Varying an antibody against an ABM domain protein

A glutamate sits on a loop of the target, a negative charge among mostly nonpolar neighbours. That target is an ABM domain-containing protein from Rhodobacterales, and the binder is an antibody Fv. Every structure here is a model, and each change's effect on binding is computed rather than measured.

Target: MTEAVIIELQPLPGQYTRLAVLVKQMVEQVREYPGCLQADTLLAPDRNEIAIFQRWETAEAFSDYLIWRSKQEDFAQLHTLLAAEPGFKSFALGTGA

Starting design: VH: QVQLQESGPGLVKPSETLSLTCTVSGFYMFIYDYHWVRQAPGKGLEWLGVIDHDLDTDYNTPFTSRLTISVDTSKNQFSLKLSSVTAADTAVYYCARSFGNLGDHWGQGTLVTVSS VL: EIVLTQSPDFQSVTPKEKVTITCRASQSVGSLLHWYQQKPDQSPKLLIKHASILSSGIPSRFSGSGSGTDFTLTINSLEAEDAATYYCQQLYSYPFTFGQGTKLEIK

Modelled complex:
């Protein structure tokens, strides 16, 4: 079953641009990760938020990616830029439009 | 929302091993860091140690020879074992979860009394 | 290890007054300092993260400031429910030590 995930990030004051650059680099990497169907950066500067939309072939592929991501140096850098822990919301894709 | 719950014996005899488990609700246990903190009656907070998302541990200096923190992701649990306890180890024990240096979630705490 | 020293240890305060609690670190921790509130028989509650960021759901009368070695928690217009013990914690390096605590009581 295809899984869609929204990851919500709140930057520390003054860190919006730095977080956006880091997220862009992470999104470029996740697009190449096995099982990733789509990954997009969503920007909401007016409410001080950056989100990542991702689609995955399976929930297990997303979990494998998260394990891999948690071991990368940029994961530690992410900790220093956020005001709160990331929010994760999972969805099944709706049929049709 | 994530919830943490400590469990284990409330009474431990001197010289034995104090063993506690923290059950964590929520997903993706493997991207967070898991901490133990204690508070002796009427005293302040004392950080005991952490097991991080890479499964590396770091223990406060007085506990390095007695403390083991471990995780079981299949059960969404992490555990504390403190060997060779004395009355000085009587405290409320808290488990906590963090994302790096960011916000944490604490359990309710469980009192462990070390007494004959 | 990094030692955190809070001041004062104890303060008796009249409602509606401004309260200031300080935390001094034995070496720089940058902005990696949290403030907690703990009421009797409860677990600590995160008030302020990274020296100055108000945690979700915390009233705006709480604020934090400082960096490096000197940090301040301020309660503007104390409420009765703010009677508690307050702790700072540094998250710069292991062990993630706490200050000794500051107890606030209502007159």
């Amino acid at each position: 079953m295809t899984e869609a995930v929204i990851i919500e990030l709140q930057p520390l004051p003054g860190q919006y641009t730095r977080l956006a650059v880091l997220v862009k680099q992470m999104v470029e990497q996740v697009r190449e990760y096995p099982g990733c169907l789509q990954a997009d950066t969503l920007l909401a500067p007016d409410r001080n938020e950056i989100a990542i939309f991702q689609r995955w072939e399976t929930a297990e592929a997303f979990s494998d990616y998260l394990i891999w991501r948690s071991k990368q140096e940029d994961f530690a850098q992410l900790h220093t830029l956020l005001a709160a822990e990331p929010g994760f919301k999972s969805f099944a894709l709706g049929t049709g439009a | 929302q994530v919830q943490l719950q400590e469990s284990g014996p409330g009474l431990v005899k001197p010289s034995e091993t104090l063993s506690l488990t923290c059950t964590v609700s929520g997903f993706y246990m493997f991207i967070y860091d898991y901490h133990w903190v204690r508070q002796a009656p009427g005293k302040g907070l004392e950080w005991l140690g952490v097991i991080d998302h890479d499964l590396d541990t770091d223990y406060n200096t007085p506990f390095t020879s007695r403390l083991t923190i471990s995780v079981d992701t299949s059960k969404n649990q992490f555990s504390l074992k403190l060997s060779s306890v004395t009355a000085a180890d009587t405290a409320v024990y808290y488990c906590a979860r963090s994302f790096g240096n960011l916000g944490d979630h604490w359990g309710q705490g469980t009192l462990v009394t070390v007494s004959s | 290890e990094i030692v955190l020293t809070q001041s004062p240890d104890f303060q008796s305060v009249t409602p509606k007054e401004k309260v200031t609690i300080t935390c001094r670190a034995s070496q720089s921790v940058g902005s990696l300092l949290h403030w907690y509130q703990q009421k009797p028989d409860q677990s600590p509650k995160l008030l302020i993260k990274h020296a100055s960021i108000l945690s979700s759901g915390i009233p705006s009368r709480f604020s934090g400031s400082g960096s490096g070695t000197d940090f301040t928690l301020t309660i503007n217009s104390l409420e009765a429910e703010d009677a508690a013990t307050y702790y700072c914690q540094q998250l710069y390096s292991y062990p993630f030590t706490f200050g000794q605590g500051t107890k606030l009581e209502i007159k």

Antibody residues carry H: for heavy chain or L: for light, target residues have no prefix, and numbering runs sequentially along each chain. Initially the glutamate, E85, forms a salt bridge with H:R97. Each mutant is built on and compared with the working design, the best so far.

Q: What happens with I to H at position H:31 and F to M at position H:99?

A: Predicted binding is far weaker. H:I31 originally rests against L66, F75 and F88, while H:F99 spans F75, L78, H79, E85 and P86. The mutant cannot be placed reliably. Histidine may be too polar for this patch, and methionine may lack the ring's broad packing face.

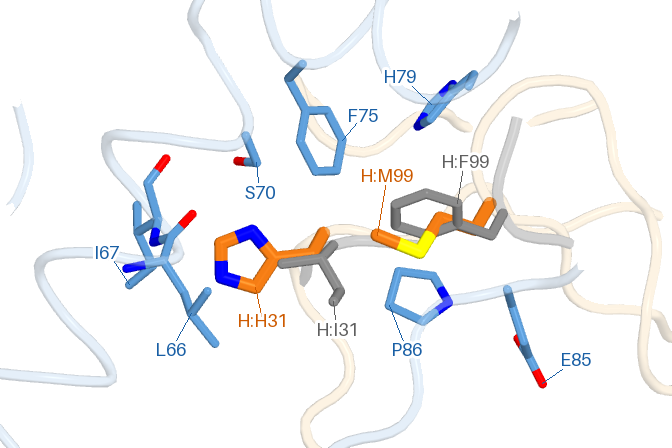
I to H at H:31 and F to M at H:99, overlaid on the earlier pose near F75 and H79, with old side chains gray, new ones orange and target residues blue. Each close-up shows one of several predicted models, with close polar atoms joined by dashes; only those that persist from model to model count as bonds in the text.

Q: How about I to P at position H:31 with Y to L at position H:32?

A: The mutant ranks far lower. H:I31 meets hydrophobic side chains, whereas H:Y32 only grazes E85 and F88. The new pose is uncertain, but proline could distort their loop, CDR-H1.

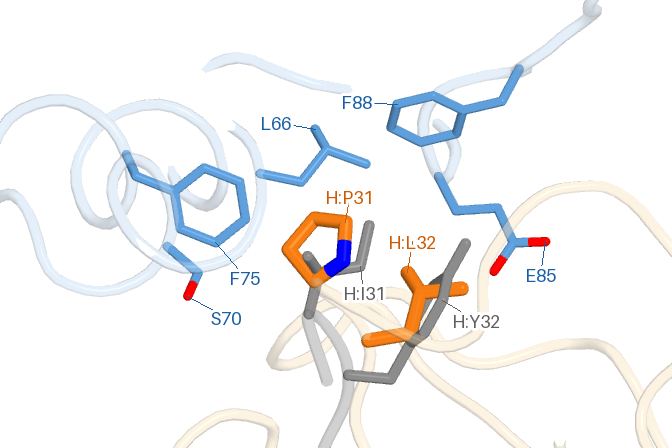
I to P at H:31 and Y to L at H:32, near L66, F75 and F88.

Q: What comes of H to Y at position H:53 and D to H at position H:54?

A: They are predicted to strengthen binding, and both carry forward. H:Y53 still lies against S70 and F75, though it loses histidine's hydrogen bond to the S70 backbone. Position H:54 goes from brushing S70 and K71 to brushing only S70. A larger ring may suit F75, but the contacts show no clear gain.

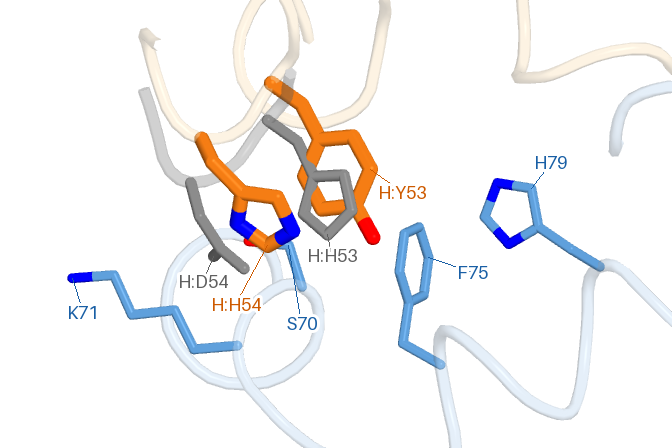
H to Y at H:53 and D to H at H:54, near S70, K71 and F75.

Q: And Y to I at position H:28 with Y to F at position H:53?

A: This pair ranks lower. Position H:28 keeps F62 and L66 and adds F88, H:F53 keeps S70 and F75, and H:F27 newly reaches S90. Both tyrosine hydroxyls disappear, but these contacts leave the decline unexplained.

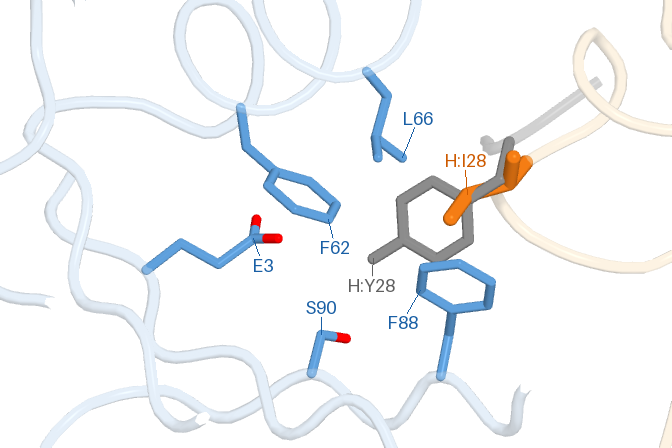
Y to I at H:28, near F62, L66 and F88.

Q: What about F to K at position H:99 and L to V at position H:102?

A: The mutant is far less likely to bind, by the model. No dependable pose emerges. Lysine probably pays to bury its charge where phenylalanine meets F75 and P86, and the shorter valine may fall short of leucine's partners, L82 and A84.

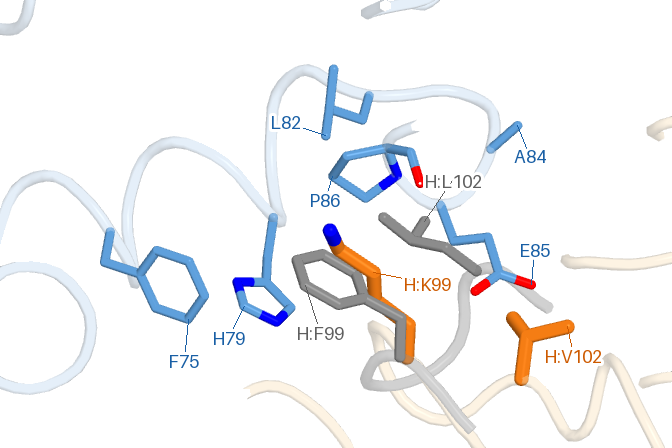
F to K at H:99 and L to V at H:102, overlaid on the earlier pose near F75 and L82.

Q: How do N to P at position H:101 and L to R at position H:102 fare?

A: Predicted binding is stronger, making this the working design. H:P101 settles against H79, where asparagine has no lasting target contact. H:R102 trades packing against L82 for a hydrogen bond to its backbone, and touches A83 as well as A84. Elsewhere, H:F30 gains L66, H:F99 gains L78 and L:H50 gains L12. Proline may steady the CDR-H3 loop, though neither substitution is tested alone.

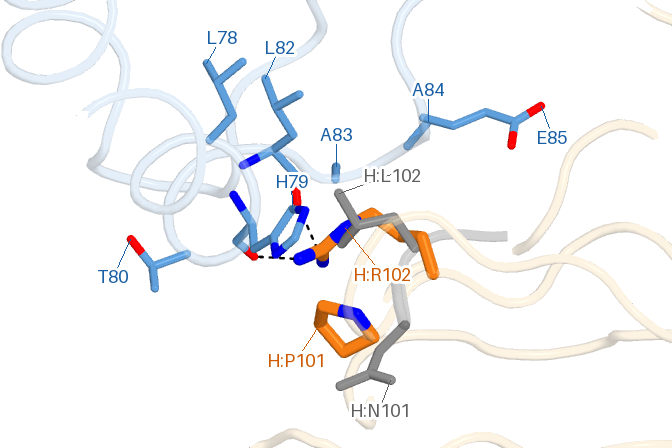
N to P at H:101 and L to R at H:102, near H79, L82 and A83.

Q: What follows from R to F at position H:97 and I to Q at position L:53?

A: They are predicted to be strongly deleterious. The mutant's placement is unresolved, but phenylalanine cannot replace arginine's salt bridge to E85. Since L:I53 only skims L12, P13 and A83, the missing charge seems the likelier cause.

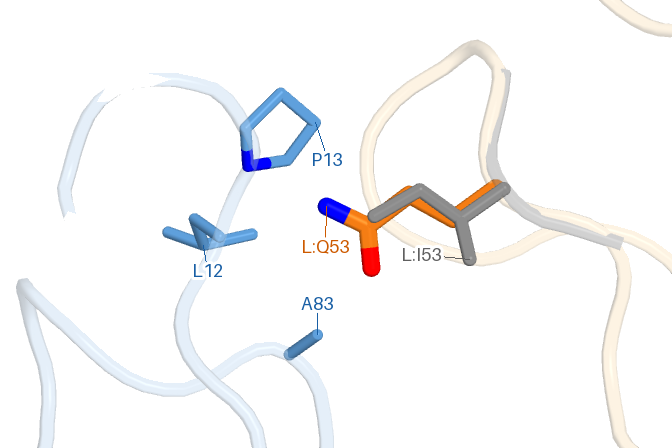
I to Q at L:53, overlaid on the earlier pose near L12, P13 and A83.

Q: What about Y to L at position H:28 with R to K at position H:97?

A: The pair ranks far lower. Yet leucine retains F62, L66 and F88, lysine still pairs with E85, and only the packing of H:R102 against A83 is lost. The contacts explain little, so precise side-chain shape may matter.

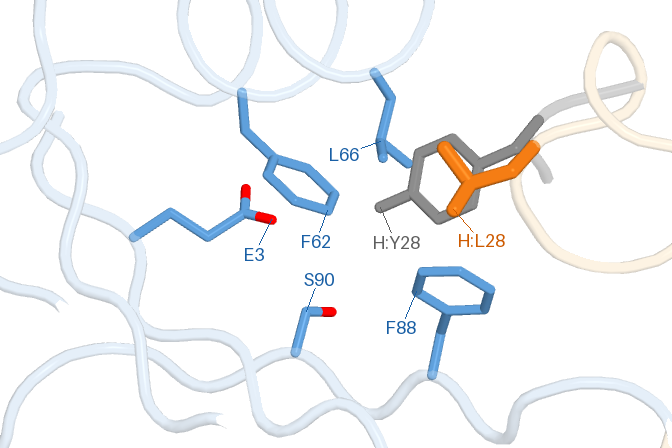
Y to L at H:28, near F62, L66 and F88.

Q: And Y to H at position H:53 with I to L at position L:53?

A: These are predicted to weaken binding. Histidine keeps S70 and F75 but loses the H79 contact that tyrosine now makes, while L:L53 turns a faint touch on P13 into packing. Tyrosine's longer reach may be the difference.

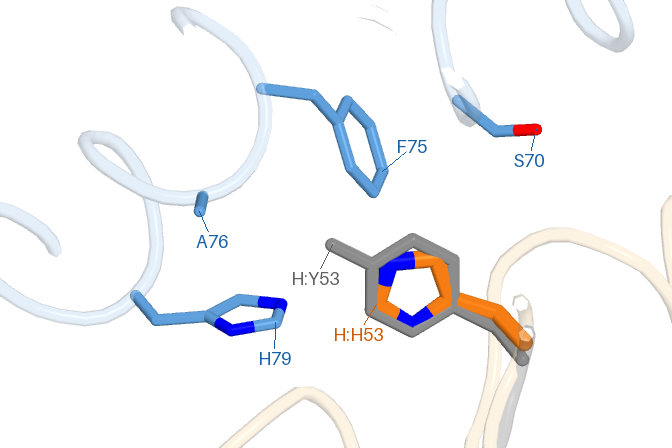
Y to H at H:53, near S70, F75 and H79.

Q: What do F to P at position H:99 and G to R at position H:100 do?

A: Predicted binding falls sharply. There is no trustworthy pose, but proline seems unlikely to cover the ring's footprint across F75, L78, H79, E85 and P86. Arginine also adds bulk where glycine just brushes H79.

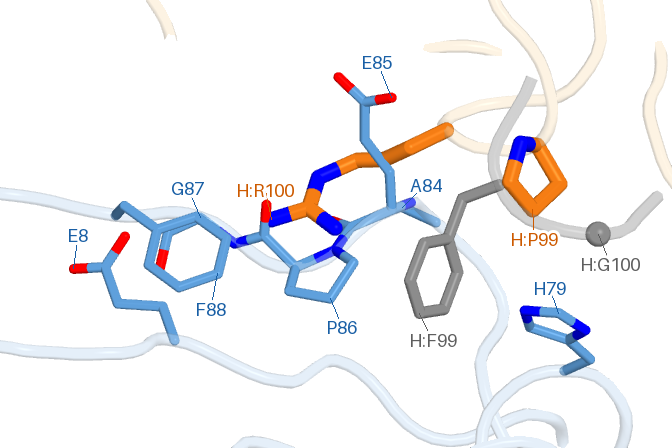
F to P at H:99 and G to R at H:100, overlaid on the earlier pose near H79 and E85.

Q: How about Y to T at position H:32 and K to R at position L:49?

A: By the model, binding becomes far less likely. In the working design, H:Y32 leans on E85 and the framework residue L:K49 hydrogen-bonds to the A83 backbone. The mutant finds no convincing position, perhaps because both holds on that loop are disturbed.

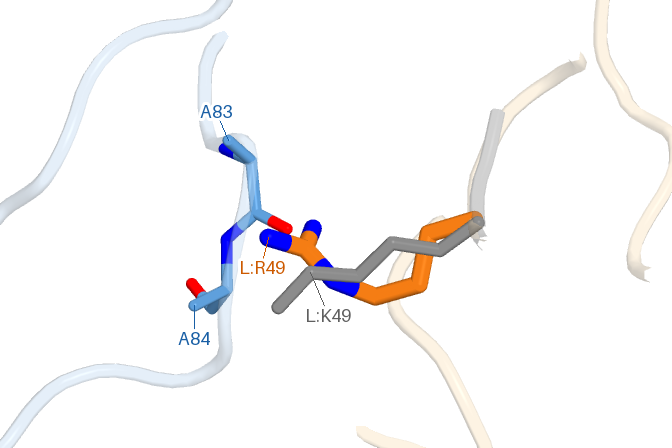
K to R at L:49, overlaid on the earlier pose near A83 and A84.

Q: What happens with Y to E at position H:28 and P to L at position H:101?

A: The mutant ranks far lower. Its pose is uncertain. Glutamate's charge probably suits F62, L66 and F88 poorly, and leucine removes proline's backbone constraint beside H79.

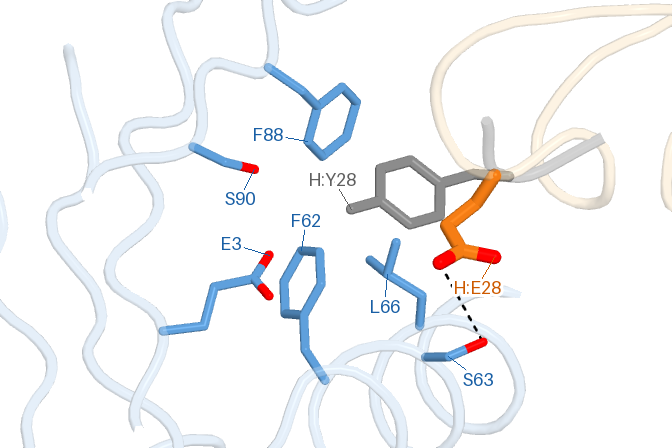
Y to E at H:28, near F62, L66 and F88.

Q: And Y to P at position H:28 with R to D at position H:97?

A: Predicted binding is much weaker. No reliable complex emerges. Proline removes the aromatic ring from the F62 patch, and aspartate would be expected to repel E85, which arginine attracts.

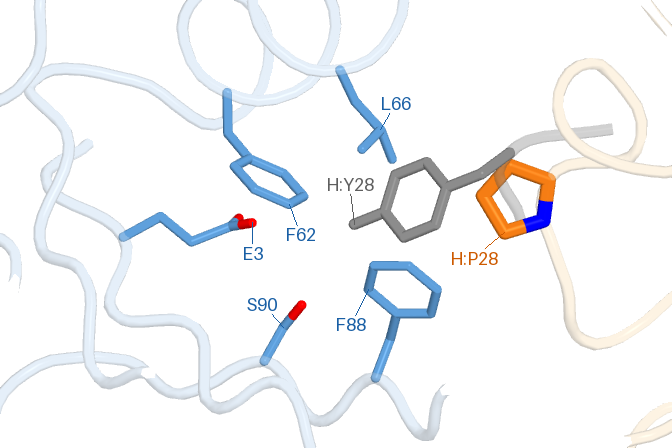
Y to P at H:28, overlaid on the earlier pose near F62, L66 and F88.

Q: What comes of F to I at position H:30 and G to F at position H:100?

A: The combination is predicted to be highly deleterious. H:I30 keeps L66 and I67, the H:F100 backbone gains a hydrogen bond to H79, and H:F27 reaches F62. However, H:Y28 loses F88, H:I31 loses L66 and H:Y53 loses H79, suggesting a shift that costs more than it gains.

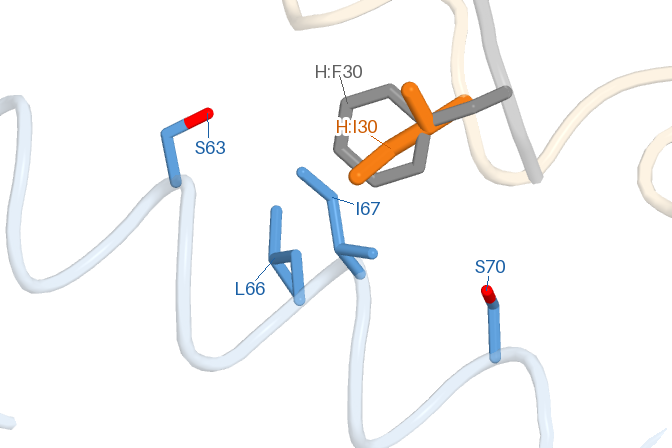
F to I at H:30, near L66 and I67.

Q: How do Y to V at position H:28 and Y to L at position H:32 fare?

A: Together they rank far lower. The mutant's pose is unclear. Smaller aliphatic side chains may leave gaps where one tyrosine covers F62, L66 and F88 and the other meets E85.

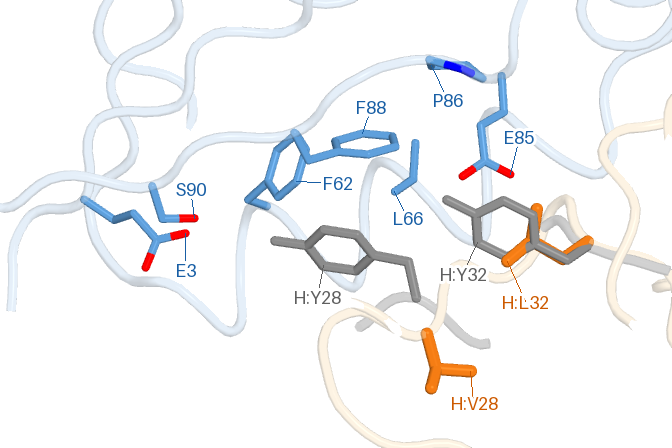
Y to V at H:28 and Y to L at H:32, overlaid on the earlier pose near F62, E85 and F88.

Q: What about M to F at position H:29 and R to L at position H:102?

A: The pair is predicted to be beneficial, and both join the working design. Leucine gives up arginine's hydrogen bond to the L82 backbone but nestles against L82, A83 and A84, a plausible nonpolar match. Position H:29 has no steady target contact before or after, so any contribution is probably indirect.

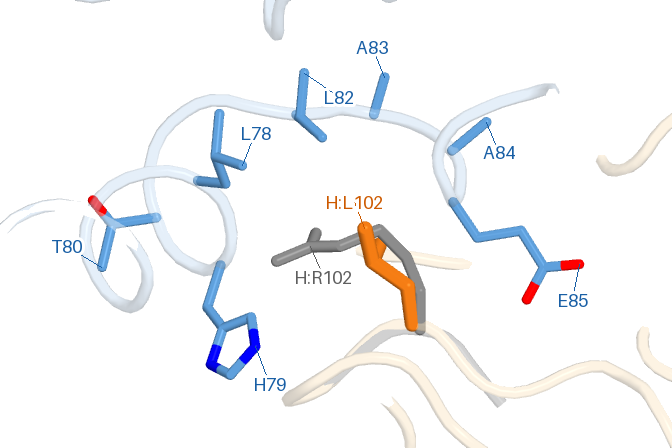
R to L at H:102, near L82, A83 and A84.

Q: What follows from Y to W at position H:53 and L to R at position H:102?

A: Predicted binding is far weaker. Tryptophan keeps tyrosine's partners and adds A76 and a hydrogen bond to the S70 backbone. Arginine exchanges L82 packing for hydrogen bonds to the H79 and L82 backbones. These contacts do not explain the drop, though crowding or a buried charge might.

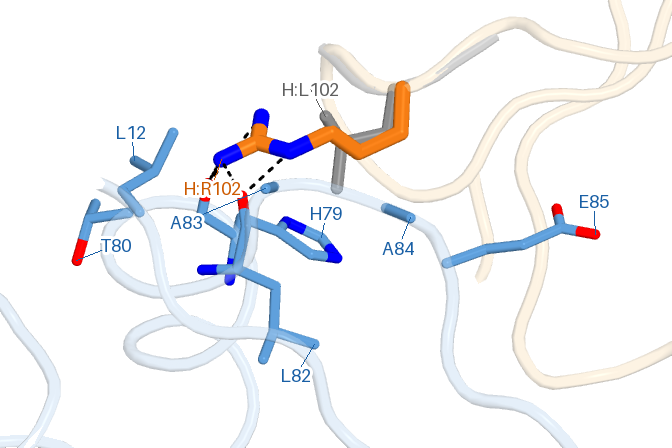
L to R at H:102, near H79, L82 and A84.

The best design ranks far higher than the start. It carries H:F29, H:Y53, H:H54 and H:P101, with H:102 back at leucine, and its interface is modelled with confidence.

Final design: VH: QVQLQESGPGLVKPSETLSLTCTVSGFYFFIYDYHWVRQAPGKGLEWLGVIDYHLDTDYNTPFTSRLTISVDTSKNQFSLKLSSVTAADTAVYYCARSFGPLGDHWGQGTLVTVSS VL: EIVLTQSPDFQSVTPKEKVTITCRASQSVGSLLHWYQQKPDQSPKLLIKHASILSSGIPSRFSGSGSGTDFTLTINSLEAEDAATYYCQQLYSYPFTFGQGTKLEIK

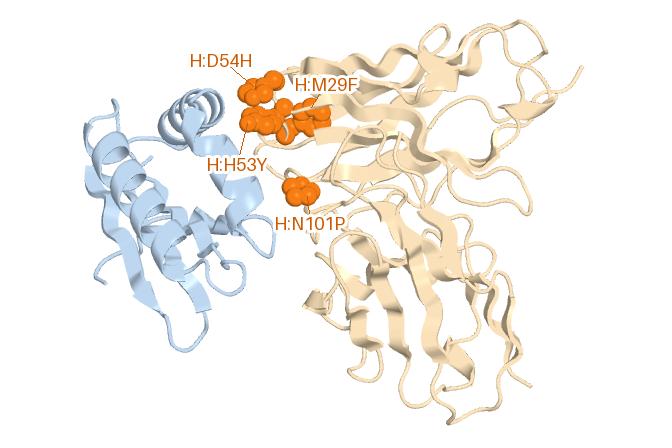
The final complex, with the target pale blue, the binder pale orange and side chains that differ from the start as orange spheres.

The predictions favor broad hydrophobic coverage of this target: H:Y28, H:F30 and H:I31 over the patch around L66, a phenylalanine at H:99 between F75 and P86, and a tyrosine at H:53 across S70, F75 and H79. They also favor proline at H:101 beside H79 and probably leucine at H:102 against L82 to A84. The preferred polar anchors are H:R97 and H:H105 at E85, despite the nearby negative H:D104, and L:K49 at the A83 backbone.

Because substitutions come in pairs, each single-position preference is an inference. With that caution, the predictions argue against removing the aromatic rings at H:28, H:30, H:32 or H:99, putting charge on the hydrophobic patches, replacing H:R97 or enlarging H:G100. Extra hydrogen bonds alone do not ensure stronger predicted binding.